Substitutions in a minibinder against an STI1 domain-containing protein

Target, an STI1 domain-containing protein: MESMLMYETTVKGYIRKSNVLFAMRDYTKAIEAIQEASDHDEDHKHTSEIQQQEHKCQQALFTQRSGENEEETLQRAMRDPEVANIMNDPVMQQILQQAQGNPSALQDHMKNPGVRQKIMKLVNAGIIKTR

Starting binder: SDDDEEEIRQLKMIIQLRLLQIILFALEAEENGEDAAEEVERLLRNYEAGEARAIDRMPISERVKRRAKRILREVARNFRRSRRR

The two are predicted to dock like this:
């Protein structure tokens, strides 16, 4: 059994999951699935397919949320238990407190994949706004 | 009340999280050797005004609104001070 075949199957599995979730109009979960595919695509064999799918999901999500005010965004985002858990995480609270007065500390924390994933979850939920 | 304090804690978290995109913009500009001080200040002023308006519209007590706006000013002030080099 070759690890390369297991690994490639995992990447393709996440891509397929993203496409299914997109067809179900669950664009938040579709983005999460394609970002998982990107994380597992260590040899970059699927870069183009992943980028195209991610862009498609981001556009659909932006359109779906068009017209939300900040209160509506927060109410929707907090319905996700993972988002609520991040908002109550004392480690995340400490990181944010430090970052406001010491931005370079944020760069150091972003080297931790767990911290980066939590921030990306909040970006995907719309709490951290992209320009 | 305990409900007020939980609301304030959540608002503080949101205020800090929404500052992150300005922090990241400023860090990227420094990495690229760009002088973005004027753009960062413009973004920060827009952020402060926008967050203050959002807080005013929330269905929360005036006490919580005042506390959240004080936190907003402190967060922005701390970031401005961190930019002095």
């Amino acid at each position: 059994m070759e690890s390369m075949l297991m690994y490639e199957t995992t990447v393709k599995g996440y891509i397929r999951k993203s496409n299914v979730l997109f067809a179900m109009r669950d664009y938040t979960k579709a983005i999460e699935a394609i970002q998982e595919a990107s994380d597992h695509d260590e040899d970059h064999k699927h870069t183009s397919e992943i980028q195209q799918q991610e862009h498609k999901c981001q556009q659909a999500l932006f359109t779906q949320r068009s017209g939300e005010n900040e209160e509506e965004t927060l109410q929707r985002a907090m319905r996700d238990p993972e988002v609520a858990n991040i908002m109550n995480d004392p480690v995340m609270q400490q990181i944010l407190q430090q970052a406001q007065g010491n931005p370079s500390a944020l760069q150091d924390h972003m080297k931790n994949p767990g911290v980066r994933q939590k921030i990306m979850k909040l970006v995907n939920a719309g709490i951290i706004k992209t320009r | 009340s305990d409900d007020d304090e939980e609301e304030i804690r959540q608002l503080k978290m949101i205020i800090q999280l929404r500052l992150l995109q300005i922090i990241l913009f400023a860090l990227e500009a420094e990495e690229n050797g760009e002088d973005a001080a004027e753009e960062v200040e413009r973004l920060l002023r827009n952020y402060e005004a926008g967050e203050a308006r959002a807080i005013d519209r929330m269905p929360i007590s005036e006490r919580v609104k005042r506390r959240a706006k004080r936190i907003l000013r402190e967060v922005a002030r701390n970031f401005r001070r961190s930019r002095r080099r």

All structures and effects described here are computed predictions, not measurements.

1. The binder takes phenylalanine in place of Met13, methionine in place of Gln16 and methionine in place of Glu51, a predicted loss for binding. Met51 removes a like-charge pairing with target Glu70, but Met16 gives up the hydrogen bond to target Gln97, and binder Arg9 and Lys12 lose their hydrogen bonds too. These polar losses may outweigh the relief. The starting design remains the running best.

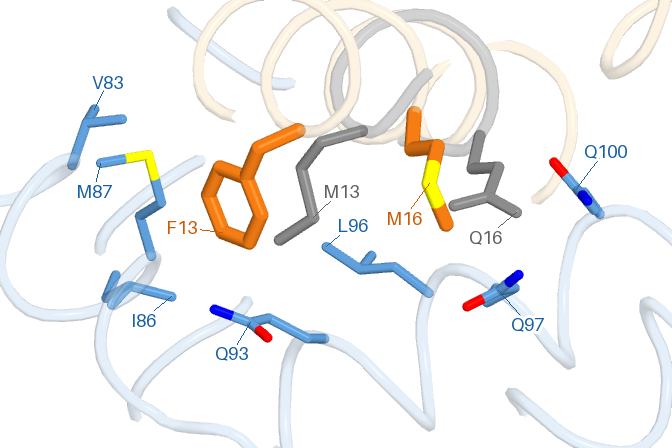
Phenylalanine in place of Met13 and methionine in place of Gln16, with old side chains gray, new ones orange and target residues, including Met87 and Gln97, blue. Throughout, dashed lines are the polar contacts of just the one model drawn; the text goes by what most predictions agree on, which may be fewer bonds.

2. The variant with phenylalanine in place of Leu24, isoleucine in place of Val75 and alanine in place of Ser82 is predicted to be affinity-enhancing. On the binder's first helix, Leu24 meets only target Leu106, whereas Phe24, in a shifted pose, also reaches Met110, Ile119, Val123, Ile128 and Thr130. Positions 75 and 82, on the third helix, lose contact. The ring's reach across a largely nonpolar patch is a likely explanation, though it is not tested alone. All three substitutions are carried forward.

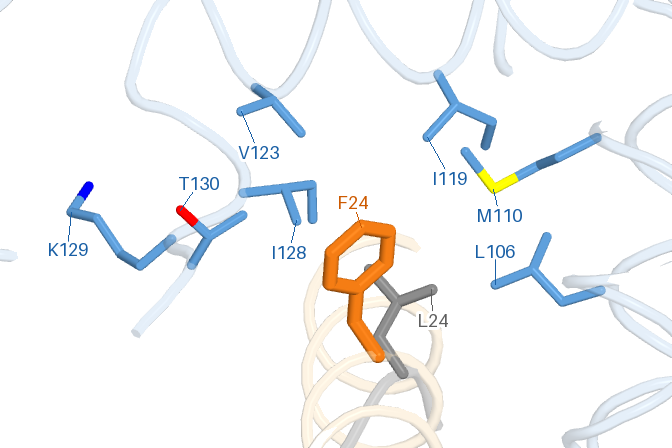
Phenylalanine in place of Leu24 near target Leu106, Met110 and Ile119, with the old binder laid onto the new pose.

3. With tyrosine in place of Phe24, tryptophan in place of Glu30 and serine in place of Ala82, the binder is expected to bind far worse than the running best. No reliable pose emerges. Glu30 and Ala82 only graze the target, so suspicion falls on Tyr24, whose hydroxyl could be costly to bury in the nonpolar patch.

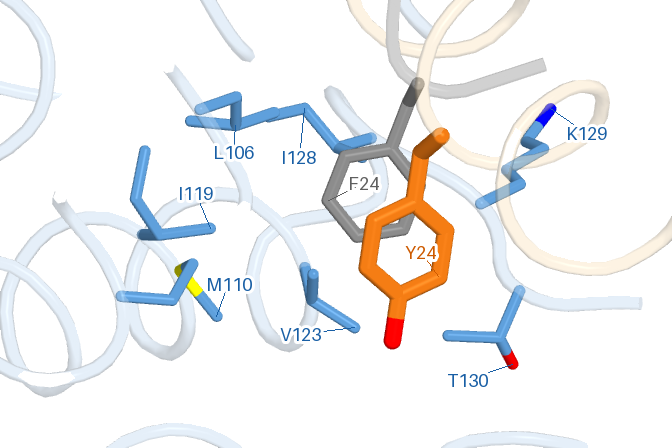
Tyrosine in place of Phe24, with target Leu106, Met110 and Val123.

4. Phenylalanine in place of Met13 and isoleucine in place of Leu20 are together computed to be unfavorable for binding. The pose shifts, and Phe13 trades target Met78 and Ala84 for Val83, Ile86, Gln93 and Leu96. Ile20 loses target Ile119, while binder Phe24 loses target Ile128. A bulkier ring and a side chain branched nearer the backbone may seat the helix less well, although both remain hydrophobic.

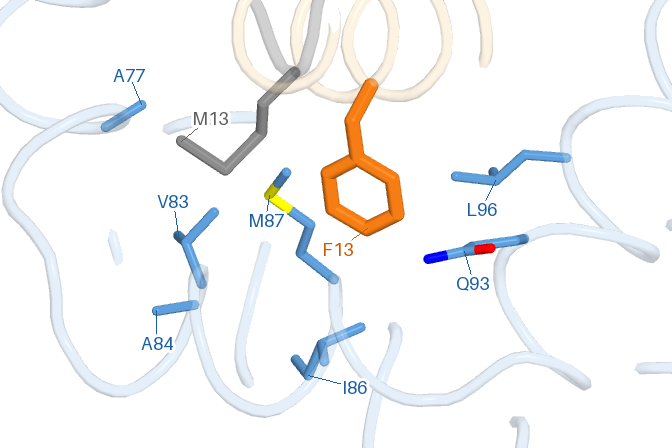
Phenylalanine in place of Met13, with target Val83, Ile86 and Met87.

5. Lysine in place of Arg18, valine in place of Leu20 and tyrosine in place of Phe79 amount to a large predicted loss for binding. Lys18 keeps the salt bridge to target Glu70, and Tyr79 moves from target Gln100 to Pro103 as the pose changes. Leu20 spans target Leu96, Leu106, Ile119 and Ile128, but Val20 retains only Ile128, suggesting that valine is too short to fill this space.

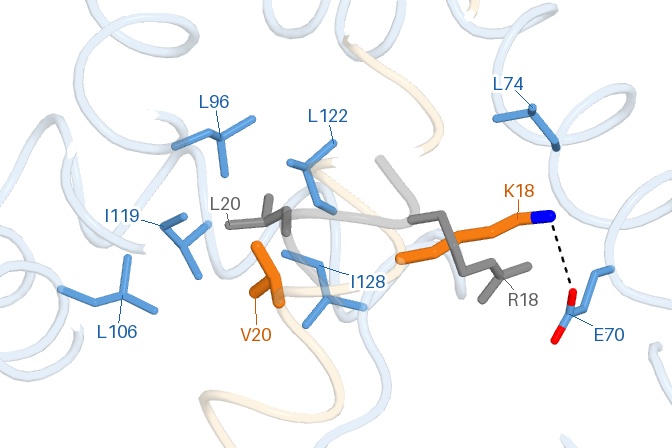
Valine in place of Leu20 and lysine in place of Arg18, with target Glu70, Leu96 and Ile128.

6. Alanine in place of Gln16, arginine in place of Glu30 and methionine in place of Arg83 give a variant modelled as strongly affinity-reducing. Ala16 still rests on target Leu96 but cannot keep the hydrogen bond to Gln93, and binder Met13 and Ile14 leave target Met78. Positions 30 and 83 stay peripheral. The missing bond may contribute, but the contacts do not fully explain so large a drop.

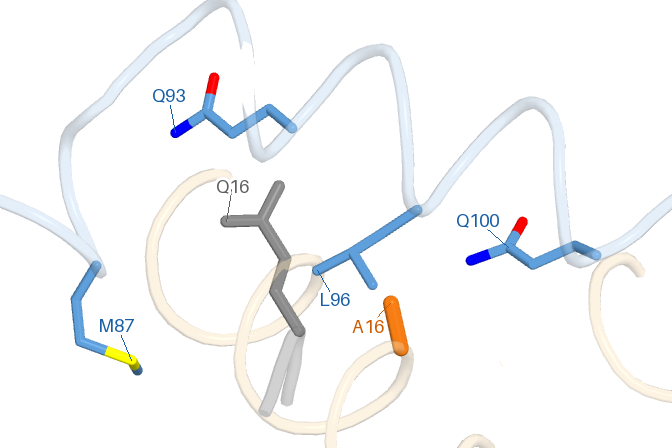
Alanine in place of Gln16, with target Gln93 and Leu96.

7. With methionine in place of Leu20 and aspartate in place of Glu39, the binder is predicted to bind far worse. It cannot be placed on the target with confidence. Flexible methionine may fit Leu20's hydrophobic site poorly, or the shorter aspartate may fail to reach target Arg131, the salt-bridge partner of Glu39.

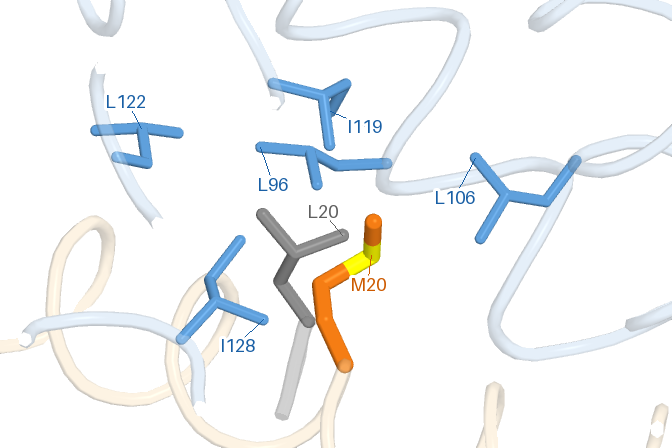
Methionine in place of Leu20, with target Leu96, Leu106 and Ile119.

8. Aspartate in place of Ile14, lysine in place of Arg18 and glutamate in place of Arg57 are computed to be highly unfavorable for binding. The resulting pose is uncertain. In the running best, Ile14 lies against target Leu74 and Met78, Arg18 pairs with target Glu70, and Arg57 has no lasting contact. Asp14 would bring a charge to a nonpolar surface, a plausible cause.

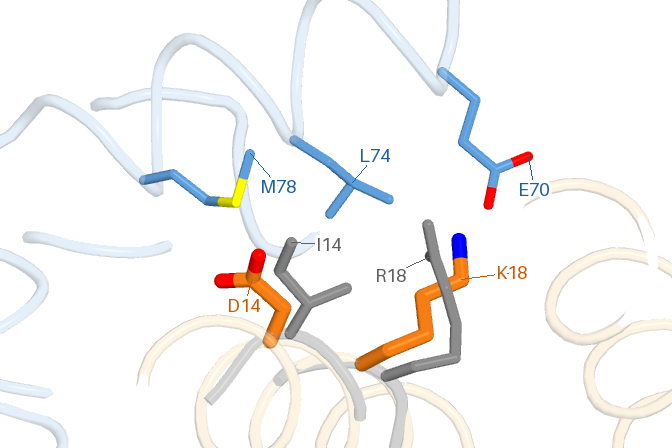
Lysine in place of Arg18 and aspartate in place of Ile14, laid onto the earlier pose near target Glu70, Leu74 and Met78.

9. Leucine in place of Gln16 with isoleucine in place of Leu17 is a large modelled loss for binding. There is no dependable complex to inspect. Leu16 cannot reproduce the hydrogen bond to target Gln93, and isoleucine's different branching may disturb the fit that Leu17 has against target Met87, Leu122 and Ile127.

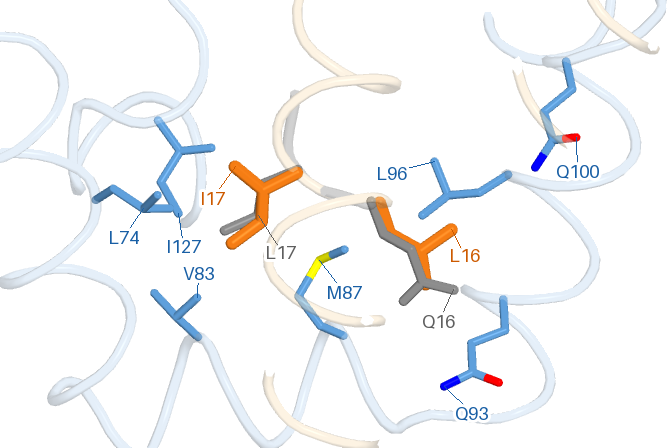
Isoleucine in place of Leu17 and leucine in place of Gln16, with target Met87, Gln93 and Ile127.

10. The variant with glutamate in place of Gln10 and aspartate in place of Arg57 is predicted to be affinity-reducing. Glu10 settles against target Met78, which Gln10 only brushes, and position 57 still has no consistent partner. Binder Leu20 loses target Ile119. A carboxylate beside methionine may be a poor match, but these small changes leave the cause unclear.

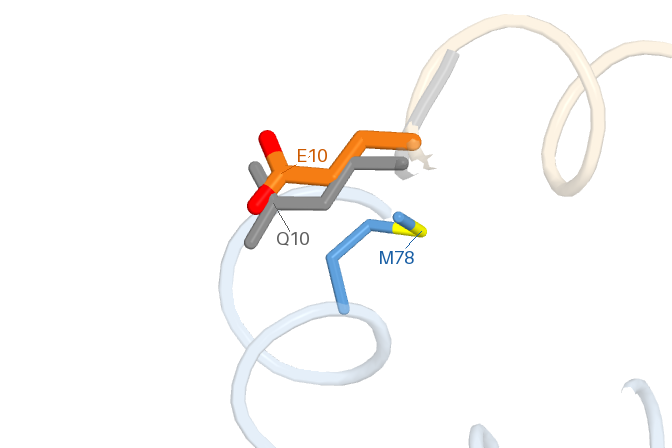
Glutamate in place of Gln10, with target Met78.

11. With serine in place of Gln16 and phenylalanine in place of Leu19, the binder is expected to bind better. Ser16 keeps contact with target Leu96 and hydrogen-bonds to Gln100 instead of Gln93. Phe19 lies against the same Gln100 but gives up Leu96. In the shifted pose, binder Leu17 gains target Leu96 and Ile128, although contacts with target Met78 and Ile119 lapse. A small polar side chain near a broad ring may let the helix settle more favorably. Both substitutions enter the running best.

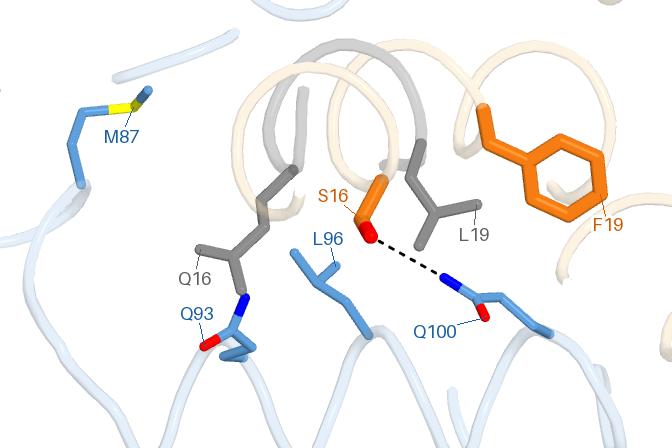
Serine in place of Gln16 and phenylalanine in place of Leu19, with target Leu96 and Gln100.

12. Leucine in place of Arg18 and arginine in place of Asn78 are predicted to be very unfavorable for binding. Leu18 forfeits the salt bridge to target Glu70 and finds no stable partner, while position 78 remains marginal. The pose moves, separating binder Ser16 from target Leu96 and binder Phe19 from target Gln100. The charge pair probably helps to position the helix.

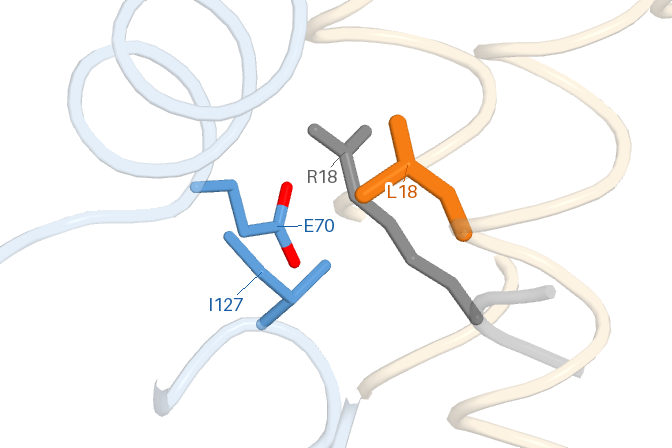
Leucine in place of Arg18, with target Glu70 and Ile127.

13. Methionine in place of Phe24 with tyrosine in place of Phe79 is a computed loss for binding. Phe24 rests on target Leu106 in the running best, whereas Met24 only skims Leu106, Ile128 and Thr130. Tyr79 keeps target Pro103 and adds a backbone hydrogen bond with Gln100, apparently too little to offset the looser packing.

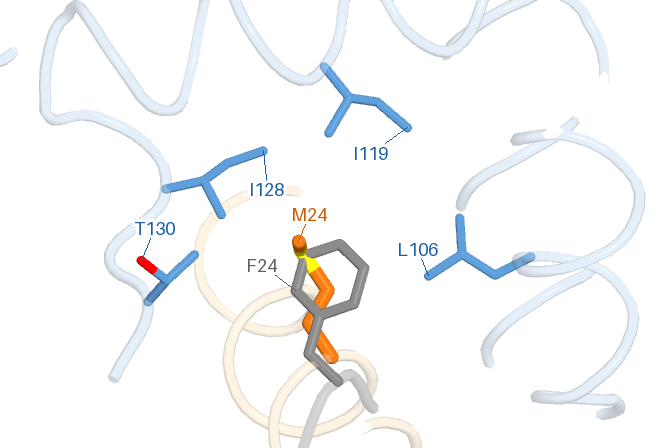
Methionine in place of Phe24, with target Leu106, Ile128 and Thr130.

14. Leucine in place of Arg18, glutamate in place of Gln21 and aspartate in place of Glu31 make a variant modelled as affinity-reducing. Leu18 here finds target Leu74 and Ile127, Glu21 forms a salt bridge with target Arg65, and Asp31 hydrogen-bonds to target Gln107. However, the bridge to target Glu70 and the bond to target Arg131 disappear, and binder Leu17 loses target Met87 and Ile127. The new contacts seem worth less than those they displace.

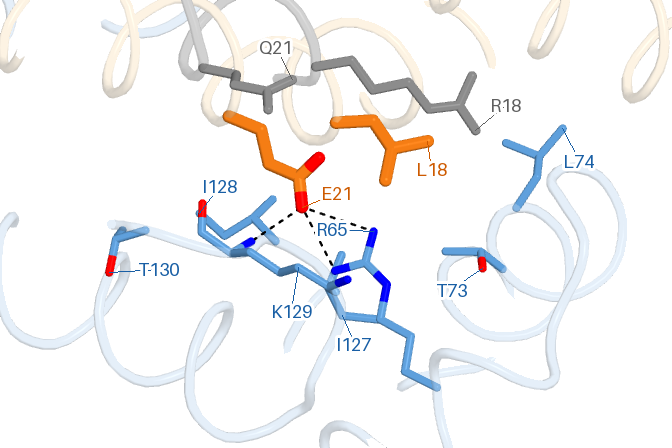
Glutamate in place of Gln21 and leucine in place of Arg18, with target Arg65, Leu74 and Lys129.

15. With glutamate in place of Leu27 and glycine in place of Ala82, the binder is predicted to bind much worse. Its position on the target is unresolved. Glutamate puts a charge where Leu27 covers target Pro103 and Gln107, while glycine removes the methyl group that meets target Gly101 and may loosen the third helix. Either could be responsible.

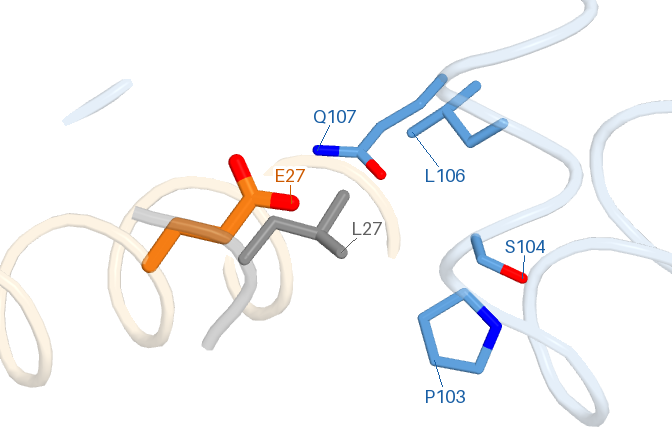
Glutamate in place of Leu27, laid onto the earlier pose near target Pro103 and Gln107.

16. Aspartate in place of Leu17, aspartate in place of Gln21 and lysine in place of Arg85 are computed to be strongly unfavorable for binding. No trustworthy pose results. Leu17 sits among target Met87, Leu96, Leu122, Ile127 and Ile128, where burying a charge should be costly. Asp21 may also lose Gln21's hydrogen bond to the backbone of target Arg131. Binder Arg85 has little contact to lose.

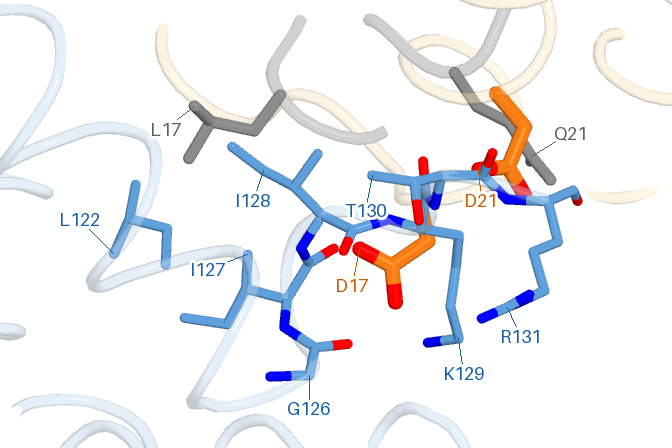
Aspartate in place of both Leu17 and Gln21, laid onto the earlier pose near target Leu122, Ile127 and Arg131.

The overall best is variant 11, which carries Ser16, Phe19, Phe24, Ile75 and Ala82. Its interface is modelled with confidence, and it is predicted to bind far better than the start.

Final binder: SDDDEEEIRQLKMIISLRFLQIIFFALEAEENGEDAAEEVERLLRNYEAGEARAIDRMPISERVKRRAKRILREIARNFRRARRR

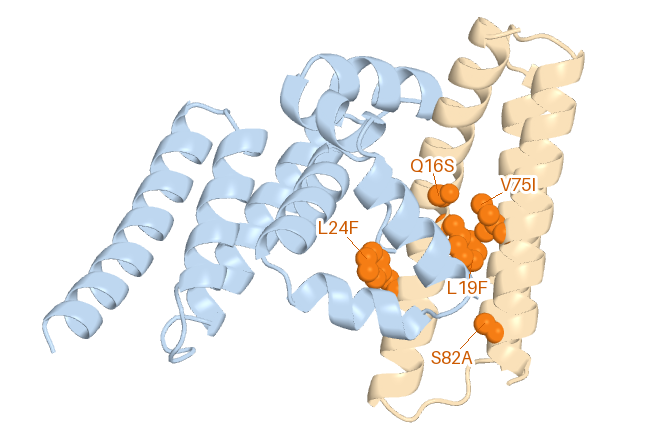
The whole final complex, with the target pale blue, the binder pale orange and side chains that differ from the start as orange spheres.

Against this target, the predictions favor a hydrophobic face on the binder's first helix: Met13 and Ile14 toward target Met87 and Leu74, leucines at 17 and 20 around target Leu96 and Ile128, Phe24 on target Leu106, and Ile23 and Leu27 over target Pro103. Alongside, they favor a hydrogen-bonding Ser16 with Phe19 at target Gln100, Arg18 paired with target Glu70, and Gln21 reaching the backbone at the target's end. From the third helix, Ile75, Phe79 and Ala82 add contacts with target Gln100, Pro103 and Gly101.

The predictions disfavor acids at binder positions 14, 17 and 27, reshaping either central leucine, phenylalanine at 13, a nonpolar side chain at 16, replacing Arg18, and tyrosine or methionine at 24. Because every variant combines substitutions, each of these preferences is an inference.